Biochemist: A single tryptophan stands out in this site, a broad aromatic surface among glycine, serine and exposed strand backbone. The target is a dynein light chain from Basidiomycota, a small protein of the dynein motor complex, and the binder is a 94-residue minibinder.
Target sequence: MSEKVDTSNETSVATKDGLGSAPKAIIKNVDMSEEMQQESVDIASHALEKFNVEKDIAAQIKKEFDRRHGPTWHVVVGKNFGSYVTHETKHFIYFYVGSLAILIWKS
Starting binder sequence: GEVLFEIEYRNITGRASQDPDDPNIITVTIFRDGEVVRELEFNLKEILKEKGEDEVTVEVEVIVLDEDGNKVKVRIILIVLKGSFAIVVFLEDN

Predicted structure:
Amino acid sequence: MSEKVDTSNETSVATKDGLGSAPKAIIKNVDMSEEMQQESVDIASHALEKFNVEKDIAAQIKKEFDRRHGPTWHVVVGKNFGSYVTHETKHFIYFYVGSLAILIWKS
Amino acid sequence: GEVLFEIEYRNITGRASQDPDDPNIITVTIFRDGEVVRELEFNLKEILKEKGEDEVTVEVEVIVLDEDGNKVKVRIILIVLKGSFAIVVFLEDN
Repeated sequence: MSEKVDTSNETSVATKDGLGSAPKAIIKNVDMSEEMQQESVDIASHALEKFNVEKDIAAQIKKEFDRRHGPTWHVVVGKNFGSYVTHETKHFIYFYVGSLAILIWKS
Repeated sequence: GEVLFEIEYRNITGRASQDPDDPNIITVTIFRDGEVVRELEFNLKEILKEKGEDEVTVEVEVIVLDEDGNKVKVRIILIVLKGSFAIVVFLEDN
């Protein structure tokens, strides 16, 4: 059997808007509590409703994380990127909402 | 160097790597069909020293051409802190 490894690394997470056409979130890589994973998806989805420019989306997500959890959080938003970050244990998530990749971490 | 990650878009590959002998040296190498077309080197220690700050963000953009002659933008975001760093490499349409 030929199988693509790491399909278990992808997790679909529903956005809070279960009725609308909100895009699904797909978690690609994570070191973060389940509660904070859902929070990340919710905050990102909300930011995507308000902003269209990737830097503005990132800034909004960072603002909310810094407010809720204290500084210093970093957020990158884009369509096709690779990354390497050093992060505080349990404070890293990399996920997609639609075609947009979102990276959140605390250093 | 030790490969941190690779990212692909069309026939362009971006590779971020760290010098195994000097962890302050980070290199981004851009390949087209496996052939190097651009290489950028960053010295984390010198970046912090020159800015005199606790955290420095460096953004760099370069343009490369894919096999069809279309522009591919390579955007690099490097965040440097004392004892740590983050590097993000985008491959996207120009």
That tryptophan is W105 of the target. What meets it, and where do the verdicts come from?

Structural biologist: The binder's I79 and A86 both pack against W105. Around them, binder strand 7 lies along the target strand from N80 to T86: F85, I87, V89 and L91 bond backbone to backbone, while A86, V88 and F90 point side chains at the target. Binder strand 1 adds L4, F5 and I7. As for the verdicts, each one rests on a computed score for a modelled interface; no binding has been measured.

Biochemist: The first variant pairs I87→V with V88→I on strand 7. I87 pairs its backbone with Y84 of the target, and V88 packs on V76, F81 and S83. Would this swap likely compromise the binder's hold on the target?

Structural biologist: Unlikely; the predicted hold tightens, and this variant becomes the baseline. V87 keeps the backbone pairing, and I88 covers the same three target residues. The larger greasy side chain at 88 probably fills that patch more fully, though the two substitutions are not separated.

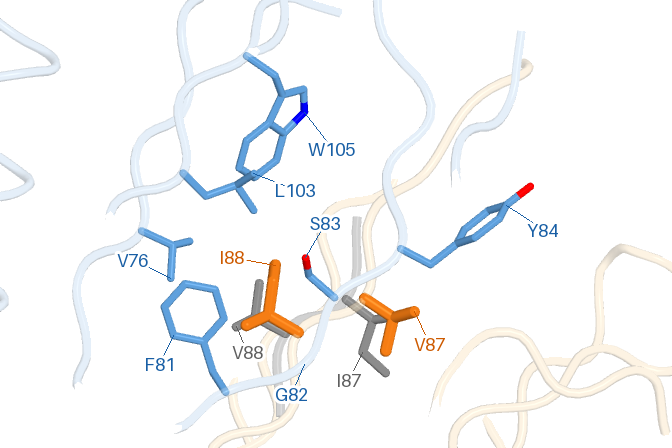
I87→V and V88→I near V76, F81, G82, S83, Y84, L103 and W105 of the target; the old side chains are gray, the new ones orange and the target's residues blue. These views use one predicted model apiece and draw its polar contacts as dashes; the text counts only contacts that most of the models share.

Biochemist: Next, I79→L on strand 6 with F90→L on strand 7. In the baseline, I79 packs on H74 and W105, and F90 packs on V76 and F81. In which direction is affinity predicted to shift?

Structural biologist: Neither; predicted affinity is about unchanged, so the baseline stays. L79 keeps H74 but loses W105, L90 keeps F81 but loses V76, and I88 no longer reaches S83. All the side chains remain greasy, which may be why the thinner contacts cost so little.

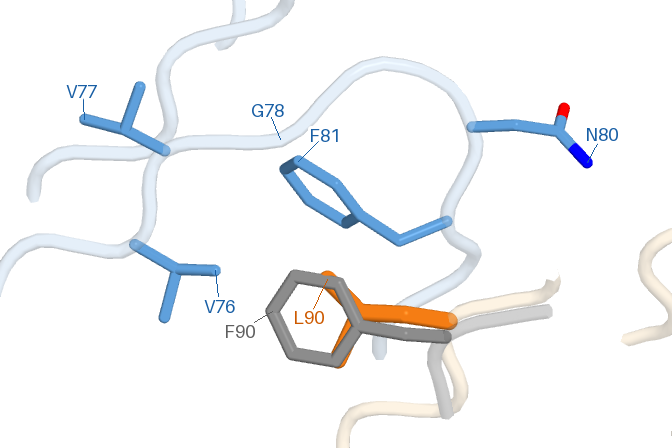
F90→L beside V76, V77, G78, N80 and F81 of the target.

Biochemist: Now the outer ends of the two strands: L4→I, where L4 packs on the ring of Y84, and L91→E, where L91 bonds to N80 through its backbone. Does the pair favour binding or disfavour it?

Structural biologist: It disfavours it, according to the prediction, and the baseline is kept. Yet I4 still packs on Y84, and E91 keeps its backbone bonds to N80. The listed contacts don't explain the loss; an added negative charge at 91 is one possible cause.

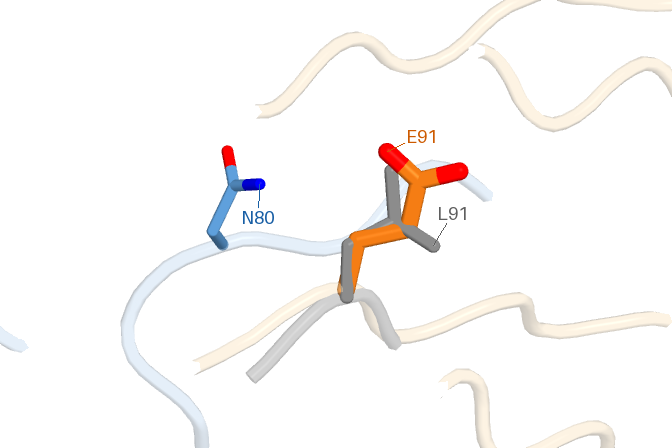
L91→E beside N80 of the target.

Biochemist: The next variant on the panel combines A86→V with I88→Q. A86 sits against V85 and W105, and I88 packs on V76, F81 and S83. Does it make the binder stick better in the prediction?

Structural biologist: No, it makes predicted binding far worse, and the baseline stands. The model no longer places the binder reliably, so no new contacts can be read for V86 or Q88. A polar glutamine probably suits the greasy V76 and F81 patch poorly, but the bulkier V86 could be equally to blame.

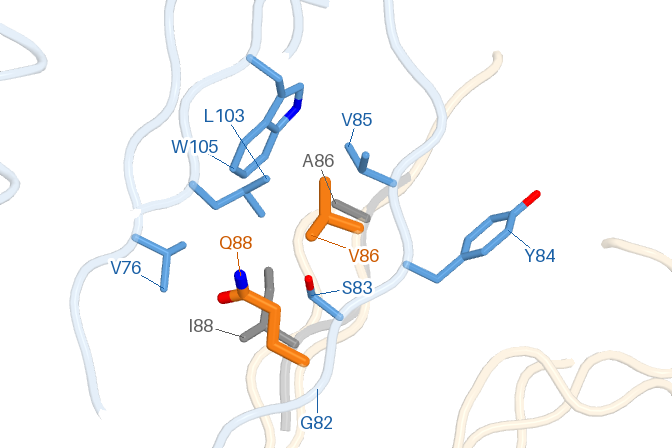
A86→V and I88→Q near V76, G82, S83, Y84, V85, L103 and W105 of the target.

Biochemist: Consider E55→P in a loop, with I79→V. E55 only grazes T72 and H74, while I79 packs on H74 and W105. Is the hold likely to suffer?

Structural biologist: Probably not; it is predicted to stay about the same, and the baseline doesn't change. P55 now packs on H74, whereas V79 keeps W105 and gives up H74. One contact with the histidine seems to replace the other.

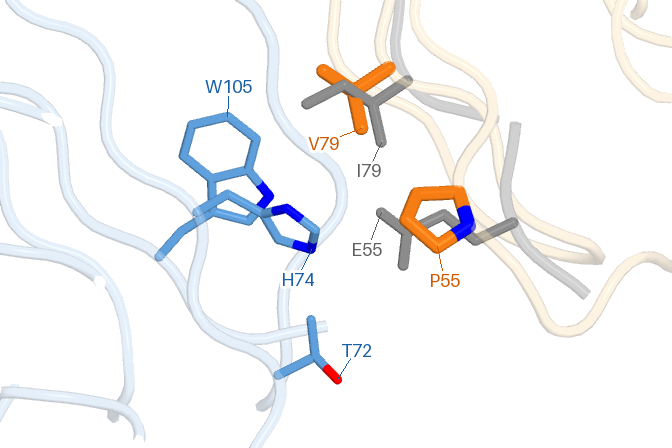
E55→P and I79→V near T72, H74 and W105 of the target.

Biochemist: Back to the strand ends, with L4→D and L91→I. L4 packs on Y84, and L91 makes backbone bonds to N80. Which way should affinity move?

Structural biologist: Downward, and sharply, in the prediction; this variant is set aside. D4 still touches Y84, and I91 keeps its backbone pairing with N80 but loses a further bond there. E8 also loses its backbone bond to N80, and I79 its contact with H74. A charged aspartate is probably a poor partner for the tyrosine ring, though L91→I may contribute.

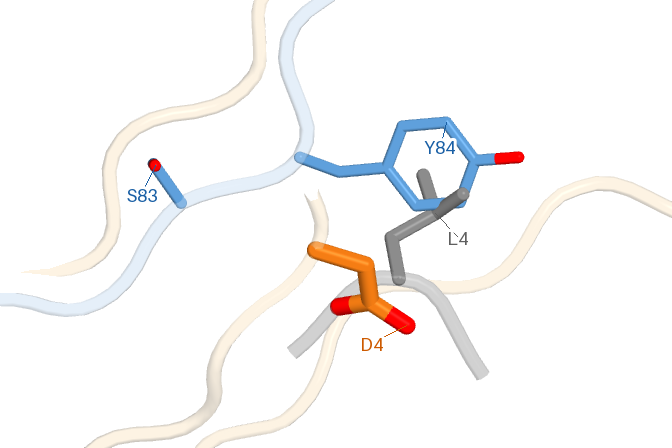
L4→D near S83 and Y84 of the target, with the old binder laid onto the new pose.

Biochemist: Y9→L and R75→N lie at the margin. Y9 lightly touches N80, and R75 comes near K55, another positive charge. Does this variant favour binding?

Structural biologist: It neither favours nor disfavours it, as far as the model can tell, so the baseline remains. L9 makes the same faint contact with N80, and N75 has no lasting contact with the target. Side chains that contribute so little can probably change at little cost.

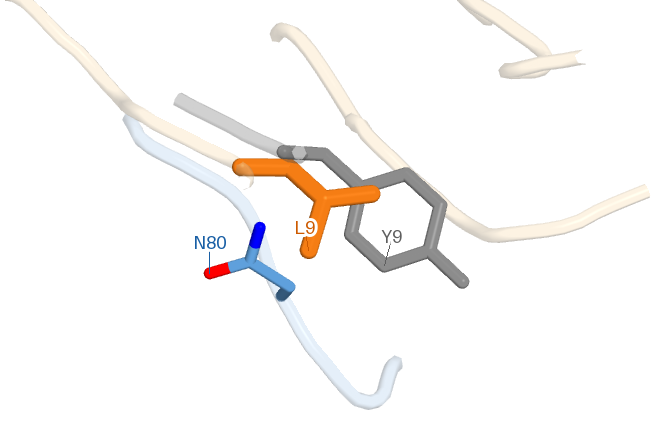
Y9→L beside N80 of the target.

Biochemist: Another from the panel trims two isoleucines, I7→V and I88→V. I7 packs on N80 and F81; I88 covers V76, F81 and S83. Is the trimmed binder predicted to stick better?

Structural biologist: No, predicted binding gets worse, and both isoleucines stay in the baseline. Each valine touches the same target residues as before. Valine is smaller, so the likely loss is in the amount of greasy contact, but the variant can't say which position matters more.

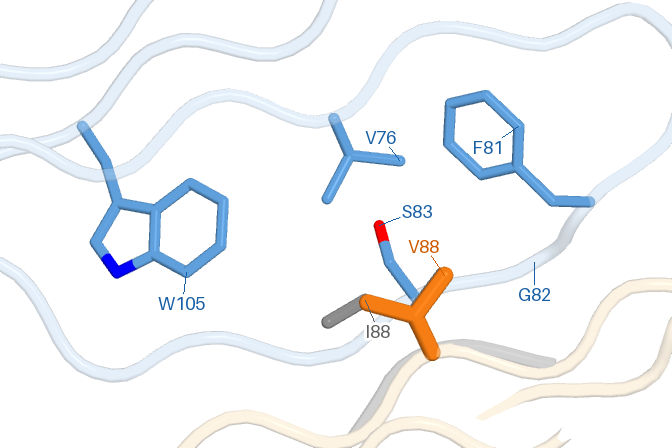
I88→V near V76, F81, G82, S83 and W105 of the target.

Biochemist: At the start of strand 1, take E2→D with V3→I. Both old residues brush K4 of the target. Would changing them weaken the hold?

Structural biologist: That's unlikely; the computed hold is about the same, and the baseline carries on. Neither D2 nor I3 keeps a steady contact with the target. Losing the light touches on K4 seems to matter little, even though one of them pairs opposite charges.

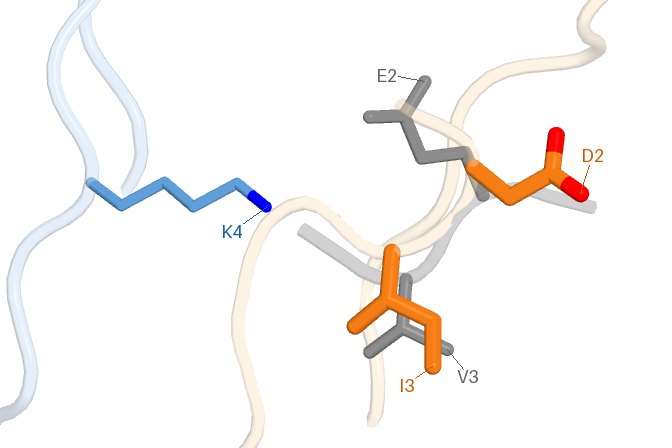
E2→D and V3→I near K4 of the target.

Biochemist: L4→T comes with E55→Q. L4 packs on Y84, and E55 grazes T72 and H74. What direction is predicted for affinity?

Structural biologist: Neither up nor down by any clear margin, so the baseline holds. T4 still packs on Y84, and its side chain adds a hydrogen bond to the backbone of S83. G1 now pairs with the backbone of H87, and E2 bonds to Y84 and packs on T86. Against that, F5 leaves Y84, E8 loses its bond to N80 and I79 loses H74. Gains and losses seem to cancel.

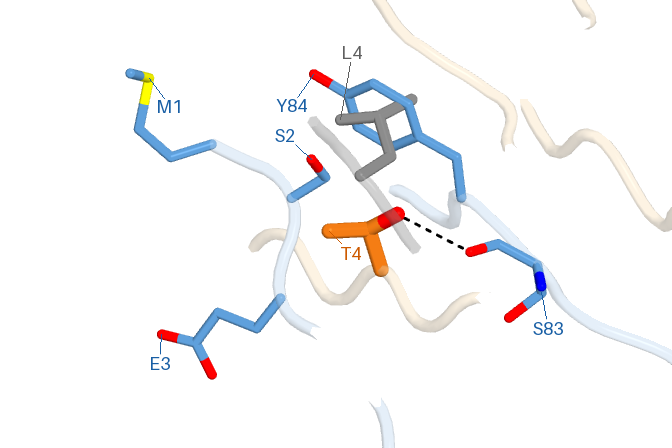
L4→T near M1, S2, E3, S83 and Y84 of the target, with the old binder laid onto the new pose.

Biochemist: E8→R reverses a charge on strand 1, and R75→H accompanies it. E8 bonds to N80 through its backbone; R75 lies near K55. Does the variant help binding or harm it?

Structural biologist: Neither, it seems from the prediction, and the baseline is unchanged. R8 keeps the bond to N80, while H75 has no steady target contact. Because that bond comes from the backbone, the side chain's charge probably matters little here.

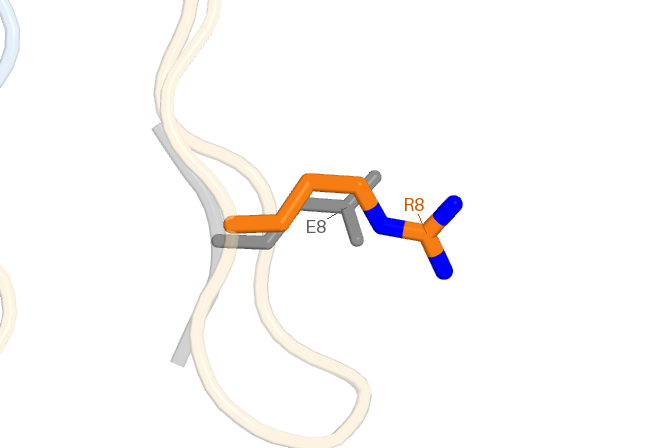
E8→R, with no target residue close enough to be drawn.

Biochemist: The panel also holds I7→V with V89→A. I7 packs on N80 and F81, and V89 pairs its backbone with G82. Does this make for a stickier binder?

Structural biologist: No, the model expects weaker binding, and the baseline survives. V7 keeps its contacts and adds G82, and A89 retains the backbone pairing, so the contact list doesn't account for the loss. Both side chains shrink, which may cost greasy surface.

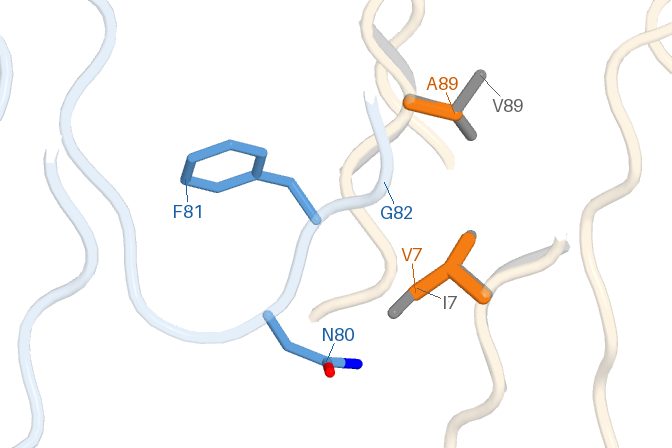
I7→V and V89→A near N80, F81 and G82 of the target.

Biochemist: F5→Y adds a hydroxyl on strand 1, and L81→H changes strand 6. F5 packs on G82, S83 and Y84; L81 packs on S107. Is the hold at risk?

Structural biologist: Not noticeably; it is predicted to stay about level, and the baseline isn't replaced. Y5 keeps all three contacts and gains a side-chain hydrogen bond to the backbone of G82. H81 only skims S107. The new polar contact may offset the weaker one.

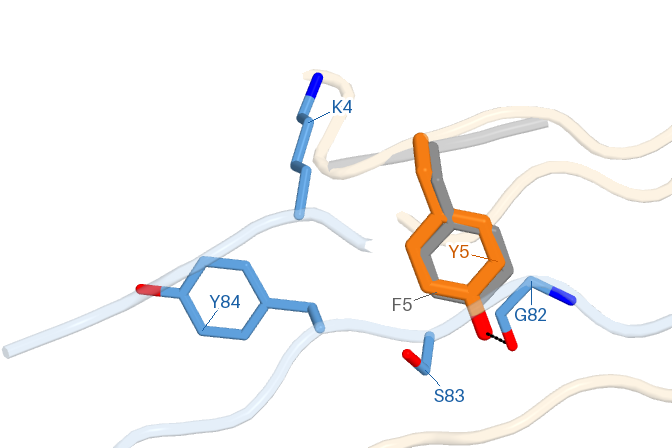
F5→Y near K4, G82, S83 and Y84 of the target.

Biochemist: Now E8→H with V89→Q. E8 offers its backbone bond to N80, and V89 pairs with the backbone of G82. Where does affinity go?

Structural biologist: Downward, by prediction, so the baseline keeps its place. H8 loses N80, while Q89 keeps its pairing with G82. The lost bond may contribute, but the L4→T variant loses it too and comes out about even. Polar glutamine in place of greasy valine is another candidate.

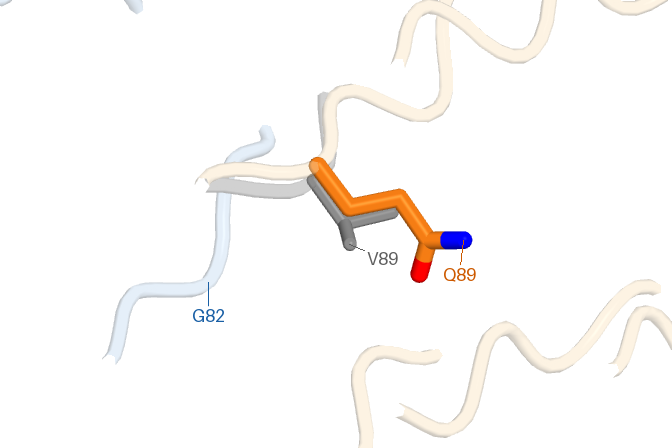
V89→Q beside G82 of the target.

Biochemist: A86→V returns, this time with E55→D. A86 packs on V85 and W105, and E55 grazes T72 and H74. Does this favour binding?

Structural biologist: It strongly disfavours it in the prediction, and the baseline stays put. V86 still packs on V85 and W105, but D55 has no steady contact, I79 loses H74 and I88 shifts onto L103. Valine is probably too large for this spot. Both variants carrying it fall far behind, though never with A86→V alone.

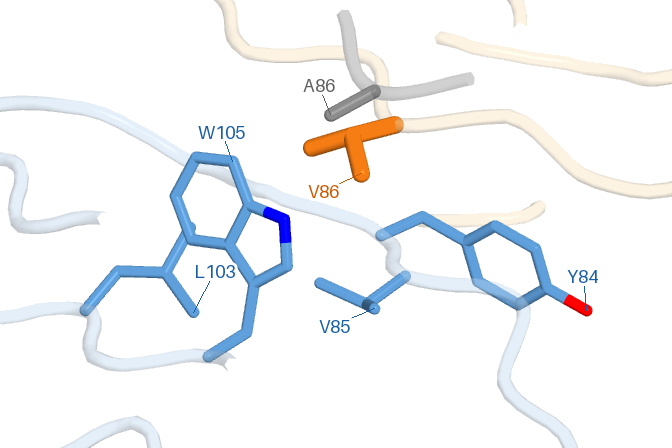
A86→V near Y84, V85, L103 and W105 of the target.

Biochemist: F5→T and L81→K put polar side chains where greasy ones pack, F5 on G82, S83 and Y84, and L81 on S107. Is this panel member predicted to stick better?

Structural biologist: Yes, predicted binding improves, and this variant becomes the baseline. T5 gives up Y84 but still packs on G82 and S83, and its side chain bonds to the backbone of S83. K81 bonds to the backbone of S107, and E55 now bonds to H74. Polar side chains probably suit this exposed backbone, though credit can't be divided between the two.

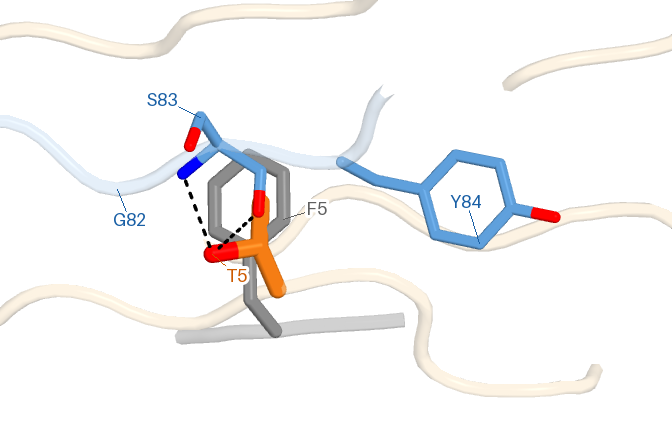
F5→T near G82, S83 and Y84 of the target.

Biochemist: Which design finishes ahead, and how does it compare with the start?

Structural biologist: That last variant is the overall best, and it is predicted to be far better than the start. It carries F5→T, L81→K, I87→V and V88→I.
Final binder sequence: GEVLTEIEYRNITGRASQDPDDPNIITVTIFRDGEVVRELEFNLKEILKEKGEDEVTVEVEVIVLDEDGNKVKVRIILIVKKGSFAVIVFLEDN

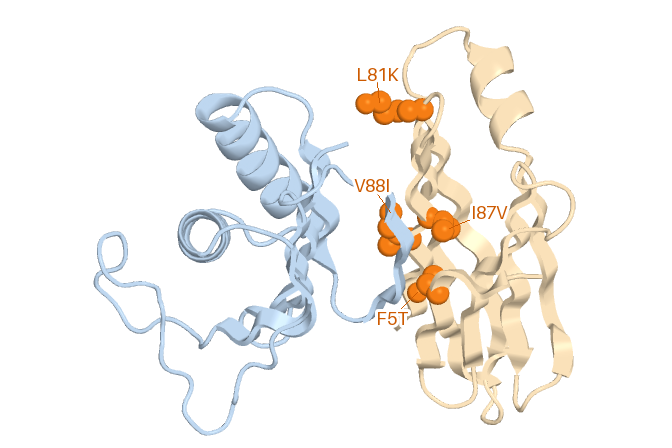
The whole final complex, with the target pale blue, the binder pale orange and the side chains that differ from the start shown as orange spheres.

Biochemist: What, then, does this target want from a binder?

Structural biologist: The predictions favor a strand laid along N80 to T86, with backbone pairing from F85, V87, V89 and L91. Between those, position 88 wants a large greasy side chain for V76 and F81: isoleucine does best, and the variants with valine or glutamine there rank lower. Position 86 wants to stay small beside V85 and W105. Position 90 is more forgiving, since leucine passes there alongside I79→L.

Biochemist: And the other strands?

Structural biologist: Isoleucine at 7 looks worth keeping, as both variants that shorten it fall behind, each with a second change. Position 79 accepts leucine or valine near H74 and W105. Position 4 tolerates threonine against Y84, but aspartate is best avoided. At 5 and 81, side chains that can bond to the backbone of S83 and S107 look useful; threonine and lysine do so together. V89 and L91 are safer left alone, since every variant that changes either one ranks lower, though always with a partner substitution. Effort spent on positions 2, 3, 9 and 75, which touch the target only lightly, is predicted to return little.